Minibinder mutations against a Thioclava antitoxin domain protein

The binder covered a largely hydrophobic surface of the target, formed by helices and an adjoining loop and bordered by charged side chains. The target was the antitoxin Xre/MbcA/ParS-like toxin-binding domain-containing protein from Thioclava, and the binder was a helical minibinder of 70 residues. All structures and binding outcomes here were predicted, and none was measured.

Target sequence: MRDDRIDLGLVAAKLGTSEEDIAKAAGLDRDALAPSEDAGRASTPRRLHEMLEILDRVVPRFGTPSAAYAWYRAEPLPGFSGSTPMQLVLQGRAAEVIDYIDAVDAGVYS

Starting binder sequence: SSLIERLIEAFERLFETGEAARLSEREFKALGRRAADRLARRYGEKSMEYQRFLFYLYAFKKRFLALKAQ

Co-folded model of the target and the binder:
């Protein structure tokens, strides 16, 4: 994803969900505490970019974007005390999720 | 319990009982491959079950390597 202005409607359609759900999953309500009134839709892309990067990495594993999103929201990542990828991203730990996925991907060739 | 849950529990028991310490890395990898193959045959390689297990197997492999480094 190279465009900083992410279309939430397009994301929601690809993931089989609503814009409101995507905004909640990406923590845009937390970014609404910032002084910008447009932050939640256009100028607060950090957690949303991190989410989309993670989903893009795992789509080949699950076959569809909606299955990848189901995993992202619902399935604890092993070794993180029961936290899902979504929870870890919202805690500012997206790099650890990405590193884990990349490590698992590398292990497939061993 | 489902097949994936039973396989995860079996790997957890290897560490809890001390049996993992008696396995070589080759033996541990073979157990992991056999478990993953059972899930792939039953659910398919694109299934949530198989792909979830690969993430758990990576965590078990890390734990195994840490155990052997002690």
């Amino acid at each position: 994803m190279r465009d900083d202005r992410i279309d939430l409607g397009l994301v929601a359609a690809k993931l089989g969900t609503s814009e409101e759900d995507i905004a909640k999953a990406a923590g845009l309500d937390r970014d609404a505490l910032a002084p910008s009134e447009d932050a939640g839709r256009a100028s607060t892309p950090r957690r949303l970019h991190e989410m989309l990067e993670i989903l893009d990495r795992v789509v080949p594993r699950f076959g569809t974007p909606s299955a990848a999103y189901a995993w992202y929201r619902a399935e604890p990542l092993p070794g993180f005390s029961g936290s899902t990828p979504m929870q870890l991203v919202l805690q500012g730990r997206a790099a650890e999720v990405i590193d884990y996925i990349d490590a698992v991907d590398a292990g497939v060739y061993s | 319990s489902s097949l994936i849950e039973r396989l995860i529990e079996a790997f957890e028991r290897l560490f809890e009982t001390g049996e993992a310490a008696r396995l070589s890395e080759r033996e541990f990898k073979a157990l992991g491959r056999r478990a993953a193959d059972r899930l792939a045959r039953r659910y398919g390689e694109k299934s949530m079950e198989y792909q979830r297990f690969l993430f758990y197997l990576y965590a078990f492999k890390k734990r195994f390597l840490a155990l052997k480094a002690q």

The starting design met the target through its third helix and the loop just before it. From that loop, Lys46 hydrogen-bonded to the backbone of target Pro60, and Met48 lay against target Phe62 and Trp71. Along the helix, Gln51 hydrogen-bonded to target Arg61, and Arg52 formed a salt bridge with target Glu75. Binder Phe55 touched target Arg61, Trp71, Pro78, Tyr100 and Val104, while binder Tyr56 rested on target Pro78 and binder Tyr58 on target Tyr100, Ala103 and Val104.

Every mutation was in the binder. Each mutant was made from, and compared with, the current lead, meaning the best design up to that point.

Mutant 1. Arg52 to Lys ranked higher than the starting design and became the current lead. Like the arginine, the lysine reached from the third helix to lie against target Glu75 and form a salt bridge, so the charge pairing survived with a smaller charged group. Elsewhere, a backbone hydrogen bond from binder Ala59 to target Tyr100 was lost. These contacts did not explain the gain.

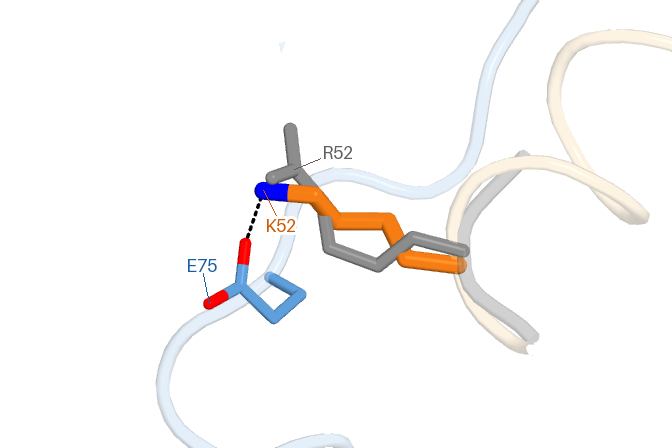
Arg52 to Lys beside target Glu75, with the old side chain in gray, the new one in orange and the target residue in blue. The close-ups each come from a single predicted structure, whose polar contacts are dashed; a bond that most other predictions lack is treated as absent in the text.

Mutant 2. Phe55 to Ile was far inferior by the score and was dropped. In the current lead, this third-helix phenylalanine sat among target Arg61, Trp71, Leu77, Pro78, Tyr100, Ile101 and Val104, with a backbone hydrogen bond to Tyr100. With isoleucine, the binder could not be placed reliably on the target. Isoleucine is also hydrophobic, but its shorter, branched side chain probably could not fill a pocket suited to a flat ring.

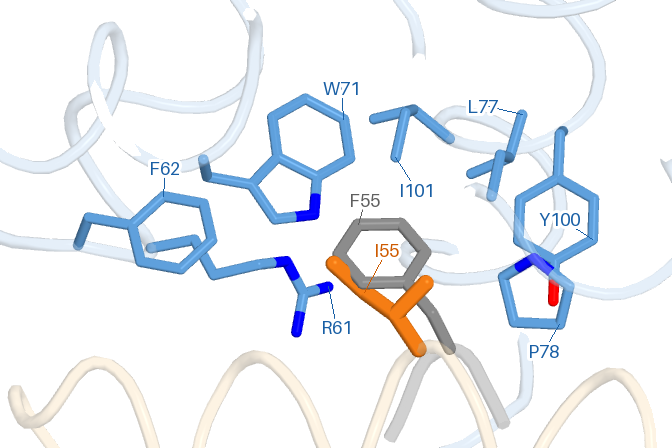
Phe55 to Ile among target Arg61, Phe62, Trp71, Leu77, Pro78, Tyr100 and Ile101.

Mutant 3. Arg38 to Glu with Tyr58 to Leu was expected to be a stronger binder, and both mutations were carried forward. Position 38, in the second helix, made no lasting target contact with either side chain. In the third helix, Leu58 kept the tyrosine's contacts with target Tyr100, Ala103 and Val104 and added Val108, suggesting that a compact aliphatic group suited this nonpolar helix face. Binder Arg33 also came to rest on target Tyr109 and binder Leu57 on target Val108, and the backbone hydrogen bond from binder Ala59 returned. This mutant alone could not divide the credit between its mutations.

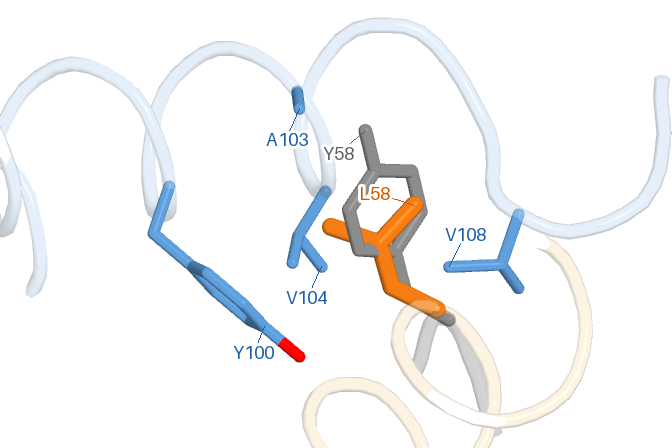
Tyr58 to Leu against target Tyr100, Ala103, Val104 and Val108.

Mutant 4. Arg63 to Glu ranked about level with the current lead and was not kept. Neither side chain, late in the third helix, engaged the target consistently, which may be why reversing the charge mattered so little. Binder Lys29, Arg33 and Leu57 all lost touch with target Tyr109, with no evident cost.

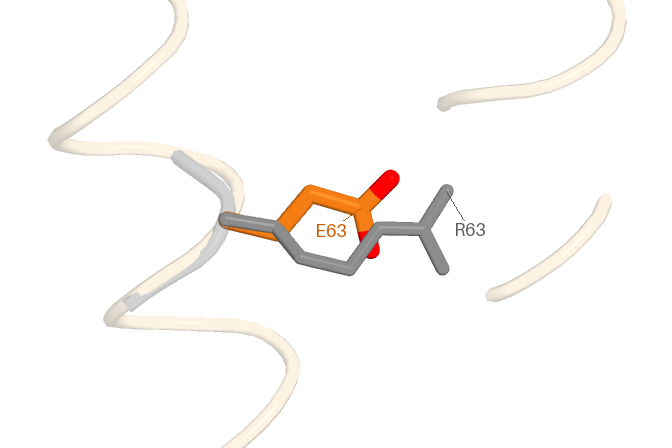
Arg63 to Glu, with no target residue near enough to be drawn.

Mutant 5. Met48 to Leu with Tyr56 to Trp ranked lower, leaving the current lead in place. In the binder loop, methionine had touched target Phe62, Ala70, Trp71 and Glu75, and the shorter leucine kept all but Ala70. Tryptophan lay on target Pro78 as tyrosine had. Binder Lys61 also lost its hydrogen bond to the backbone of target Ser110. Less reach at position 48 or more bulk at position 56 could have been responsible.

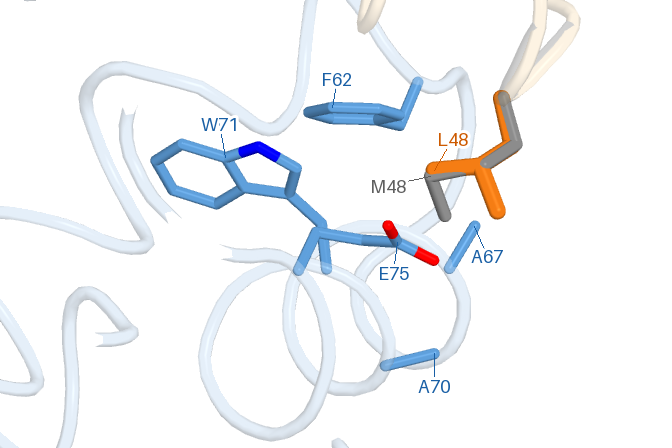
Met48 to Leu near target Phe62, Ala67, Ala70, Trp71 and Glu75.

Mutant 6. Leu54 to Ala with Phe55 to Leu was expected to be a much weaker binder and was discarded. In the third helix, Leu54 had only grazed target Arg61, Val104, Val108 and Tyr109, whereas Phe55 had occupied the pocket around target Trp71 and Tyr100. The prediction gave no dependable arrangement of the complex. Loss of the ring seemed the likelier cause, although the mutations were not separated.

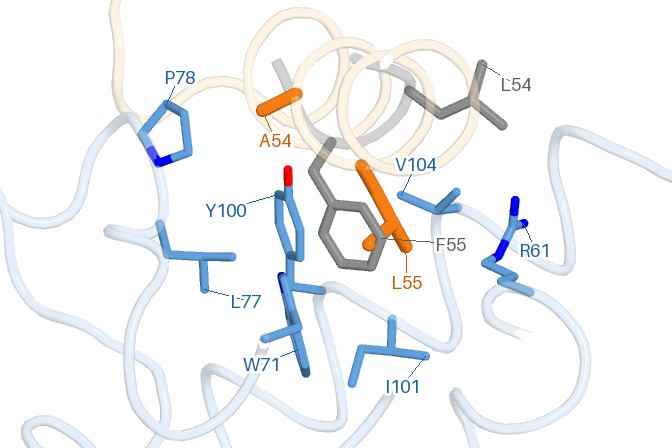
Phe55 to Leu and Leu54 to Ala, with target residues including Arg61, Trp71, Pro78, Tyr100 and Val104.

Mutant 7. Leu58 to Tyr was inferior by the score, so leucine stayed. The restored tyrosine touched target Tyr100, Ala103 and Val104 but not Val108. Binder Arg33 parted from target Tyr109, binder Met48 parted from target Glu75, and binder Ala59 lost its backbone hydrogen bond to target Tyr100. Because binder Glu38 remained, this reversal isolated position 58 and showed that leucine was favored there in its own right, probably for its fit against small hydrophobic side chains.

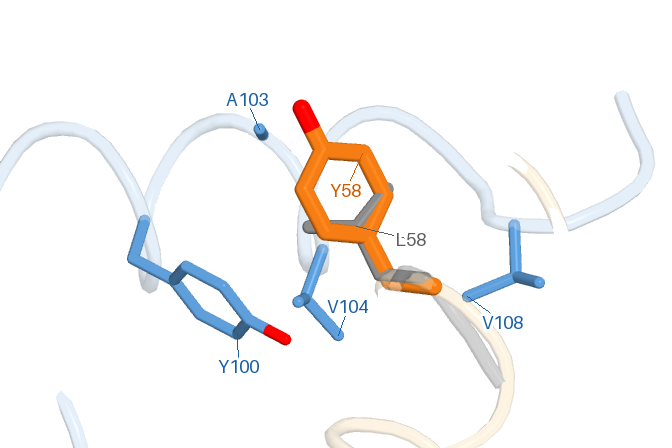
Leu58 to Tyr against target Tyr100, Ala103, Val104 and Val108.

Mutant 8. Lys52 to Glu with Tyr56 to Leu ranked far lower and was set aside. Lysine had paired with target Glu75 and tyrosine had covered target Pro78, but the mutant had no well-defined position on the target. A carboxylate facing target Glu75 would replace attraction with repulsion, a plausible cause, though the leucine may also have contributed.

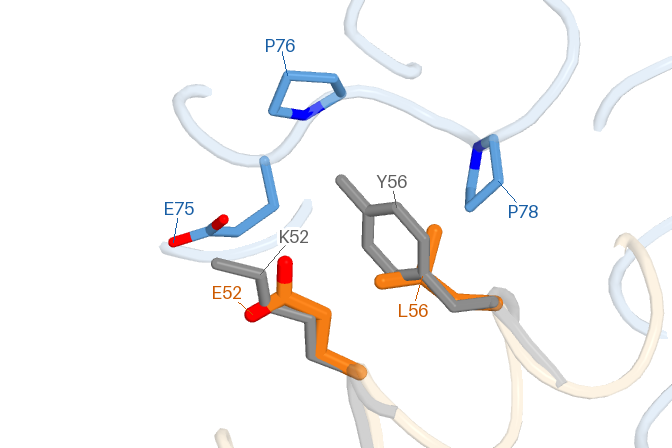
Lys52 to Glu and Tyr56 to Leu, overlaid on the earlier design's pose near target Glu75, Pro76 and Pro78.

Mutant 9. Ala36 to Leu with Leu58 to Phe was far inferior by the score, and neither mutation was retained. Alanine in the second helix had touched target Tyr109, while the larger leucine held no persistent contact. Phe58, like tyrosine before it, met target Tyr100, Ala103 and Val104 but missed Val108. Binder Lys29 and Arg33 also left target Tyr109, and binder Met48 left target Ala70. The result was consistent with a ring fitting less well at position 58, but the share due to position 36 was unknown.

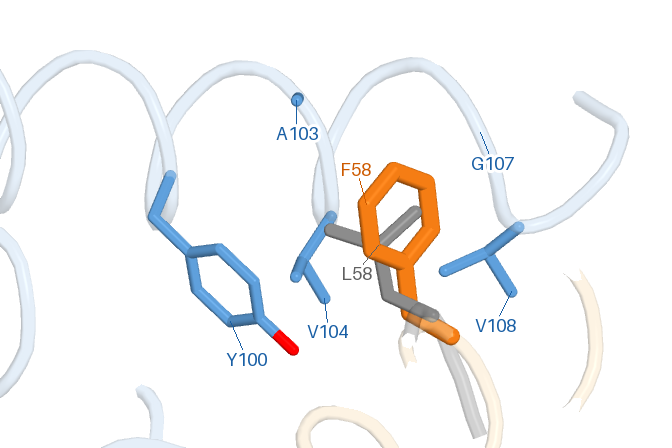
Leu58 to Phe against target Tyr100, Ala103, Val104, Gly107 and Val108.

Mutant 10. With Phe55 to Tyr and Lys61 to Phe, the design was expected to be a far weaker binder, and the current lead stood. No trustworthy model of the complex emerged. The first mutation added a hydroxyl to the ring that had filled the hydrophobic pocket. The second removed the third-helix lysine that had hydrogen-bonded to the backbone of target Ser110. Either could have done the damage.

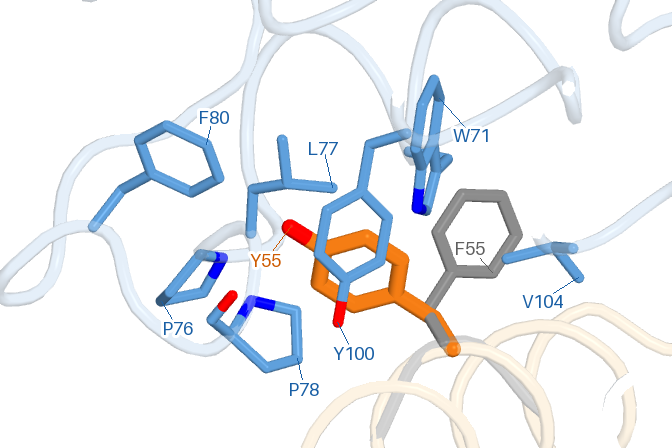
Phe55 to Tyr, overlaid on the earlier design's pose among target residues including Trp71, Leu77, Pro78, Phe80 and Tyr100.

Mutant 11. Leu58 to Arg ranked far lower and was rejected. Leucine had covered target Tyr100, Ala103, Val104 and Val108, and with arginine the binder's placement became uncertain. Holding a long, charged side chain against that nonpolar patch would probably strip water from the charge with little in return.

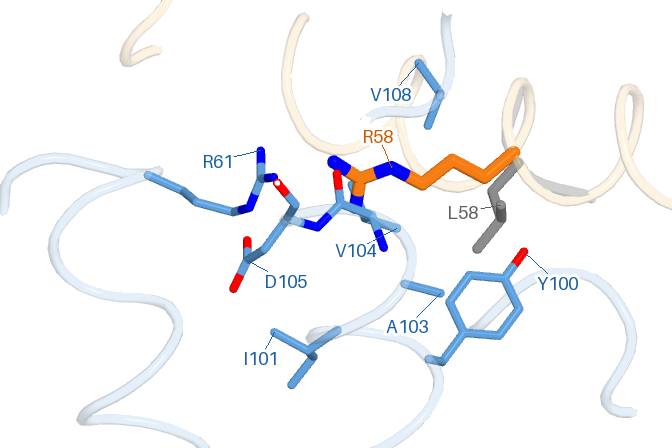
Leu58 to Arg, overlaid on the earlier design's pose near target residues including Tyr100, Ala103, Val104, Asp105 and Val108.

Mutant 12. Arg33 to Tyr with Lys61 to Leu was greatly inferior by the score and went no further. Both positions had met the target's C-terminal end, with second-helix Arg33 lying on target Tyr109 and Lys61 bonding to the backbone of target Ser110. The mutant found no reliable binding position. Mutant 4 had shed the Arg33 contact harmlessly, so an awkward new tyrosine or the missing lysine seemed a likelier explanation than that contact alone.

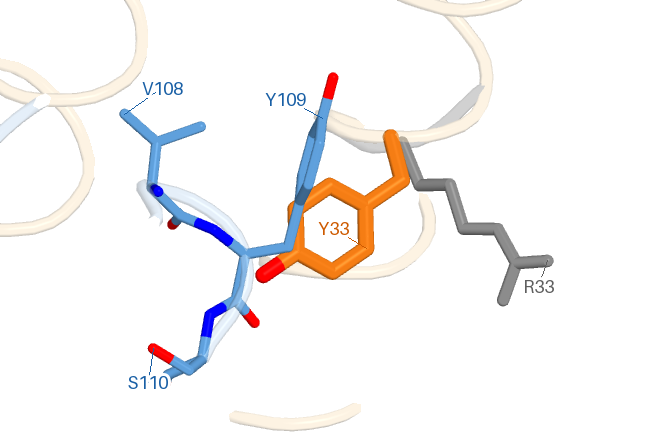
Arg33 to Tyr, overlaid on the earlier design's pose beside target Val108, Tyr109 and Ser110.

Mutant 13. Phe55 to Tyr, this time alone, ranked far lower, and phenylalanine was kept. The close packing around target Trp71, Leu77, Pro78 and Tyr100 gave way to a complex that could not be modelled with confidence. A single hydroxyl was enough, suggesting that the pocket lacked either room or a hydrogen-bond partner for it. This mutation could have accounted for mutant 10 by itself.

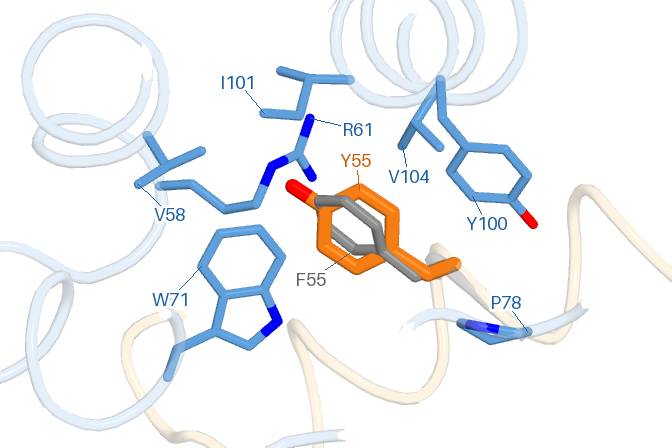
Phe55 to Tyr among target Val58, Arg61, Trp71, Pro78, Tyr100, Ile101 and Val104.

Mutant 14. Phe55 to Arg with Lys61 to Glu was expected to be a much weaker binder and was not adopted. The prediction did not settle on a bound arrangement. Arginine would bring a positive charge into the mostly nonpolar pocket bordered by target Arg61, and glutamate could not donate the lysine's hydrogen bond to target Ser110. Earlier results made position 55 the main suspect without clearing the glutamate.

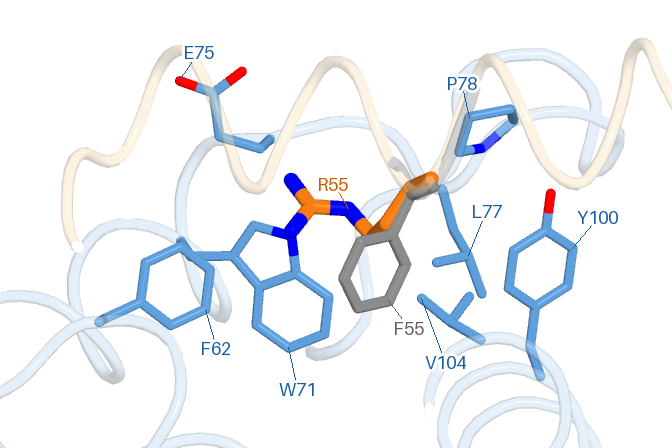
Phe55 to Arg, overlaid on the earlier design's pose among target residues including Phe62, Trp71, Glu75, Pro78 and Tyr100.

Mutant 15. Tyr50 to Glu with Lys61 to Leu was far inferior by the score, so the current lead was unchanged. Tyr50, early in the third helix, had just brushed target Tyr109, and glutamate made no regular contact. Leu61 traded the hydrogen bond to target Ser110 for packing against target Val108, which binder Lys29 now touched too. Across the interface, binder Met48 lost target Ala70 and Glu75, and binder Gln51 lost its hydrogen bond to the backbone of target Arg61. The binder may have shifted, through either mutation or both.

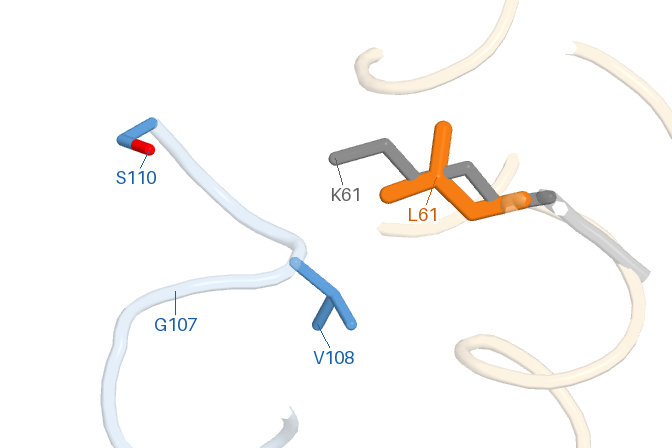
Lys61 to Leu beside target Gly107, Val108 and Ser110.

Mutant 16. Ile4 to Val with Tyr56 to Arg ranked higher and became the current lead. Position 4, in the first helix, had no stable contact with the target before or after. Arg56 rested on target Pro78 as tyrosine had, plausibly using the nonpolar stretch of its side chain. Binder Lys46 gained contact with target Arg61, while binder Lys29 and Arg33 left target Tyr109 and binder Leu57 left target Val108. Extra positive charge near the loop carrying target Glu75 might have helped, but no new salt bridge appeared and neither mutation was tested alone.

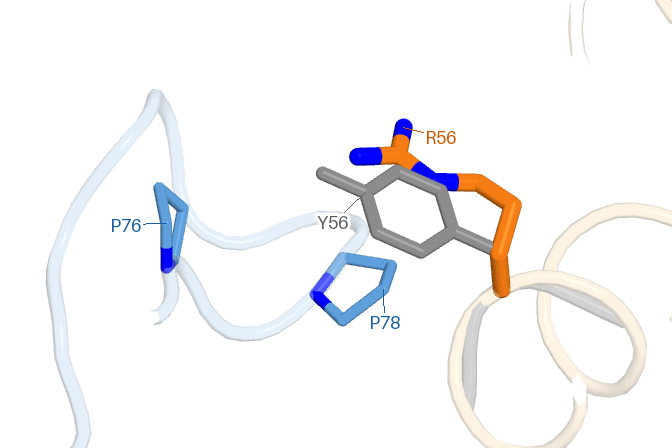
Tyr56 to Arg beside target Pro76 and Pro78.

Mutant 16 was the best design overall. It carried Ile4 to Val, Arg38 to Glu, Arg52 to Lys, Tyr56 to Arg and Tyr58 to Leu, ranked far higher than the starting design, and had a confidently predicted interface.

Final binder sequence: SSLVERLIEAFERLFETGEAARLSEREFKALGRRAADELARRYGEKSMEYQKFLFRLLAFKKRFLALKAQ

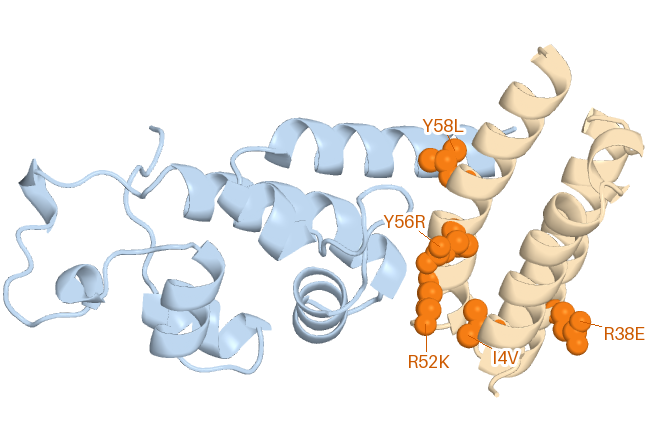
The whole final complex, with the target in pale blue, the binder in pale orange and the side chains that differ from the start as orange spheres.

Against this target, the predictions favored an interface carried by the binder's third helix and preceding loop, with phenylalanine at position 55 in the pocket around target Trp71, Leu77, Pro78 and Tyr100. Isoleucine and tyrosine each ranked far lower there, as did the double mutants containing leucine or arginine. At position 58, facing target Tyr100, Ala103 and Val104, they favored leucine over a ring or a positive charge, although its contact with target Val108 was not a firm feature of the final model. Position 52 did best as lysine, paired with target Glu75. The best design also had arginine at position 56 on target Pro78, and it kept Lys46, Met48 and Gln51 against the target surface around Pro60, Arg61, Phe62 and Trp71.

The predictions argued most clearly against replacing binder Phe55 or putting arginine at position 58. They also gave reason to avoid an acid at position 52 and the loss of binder Lys61, though that evidence came only from double mutants.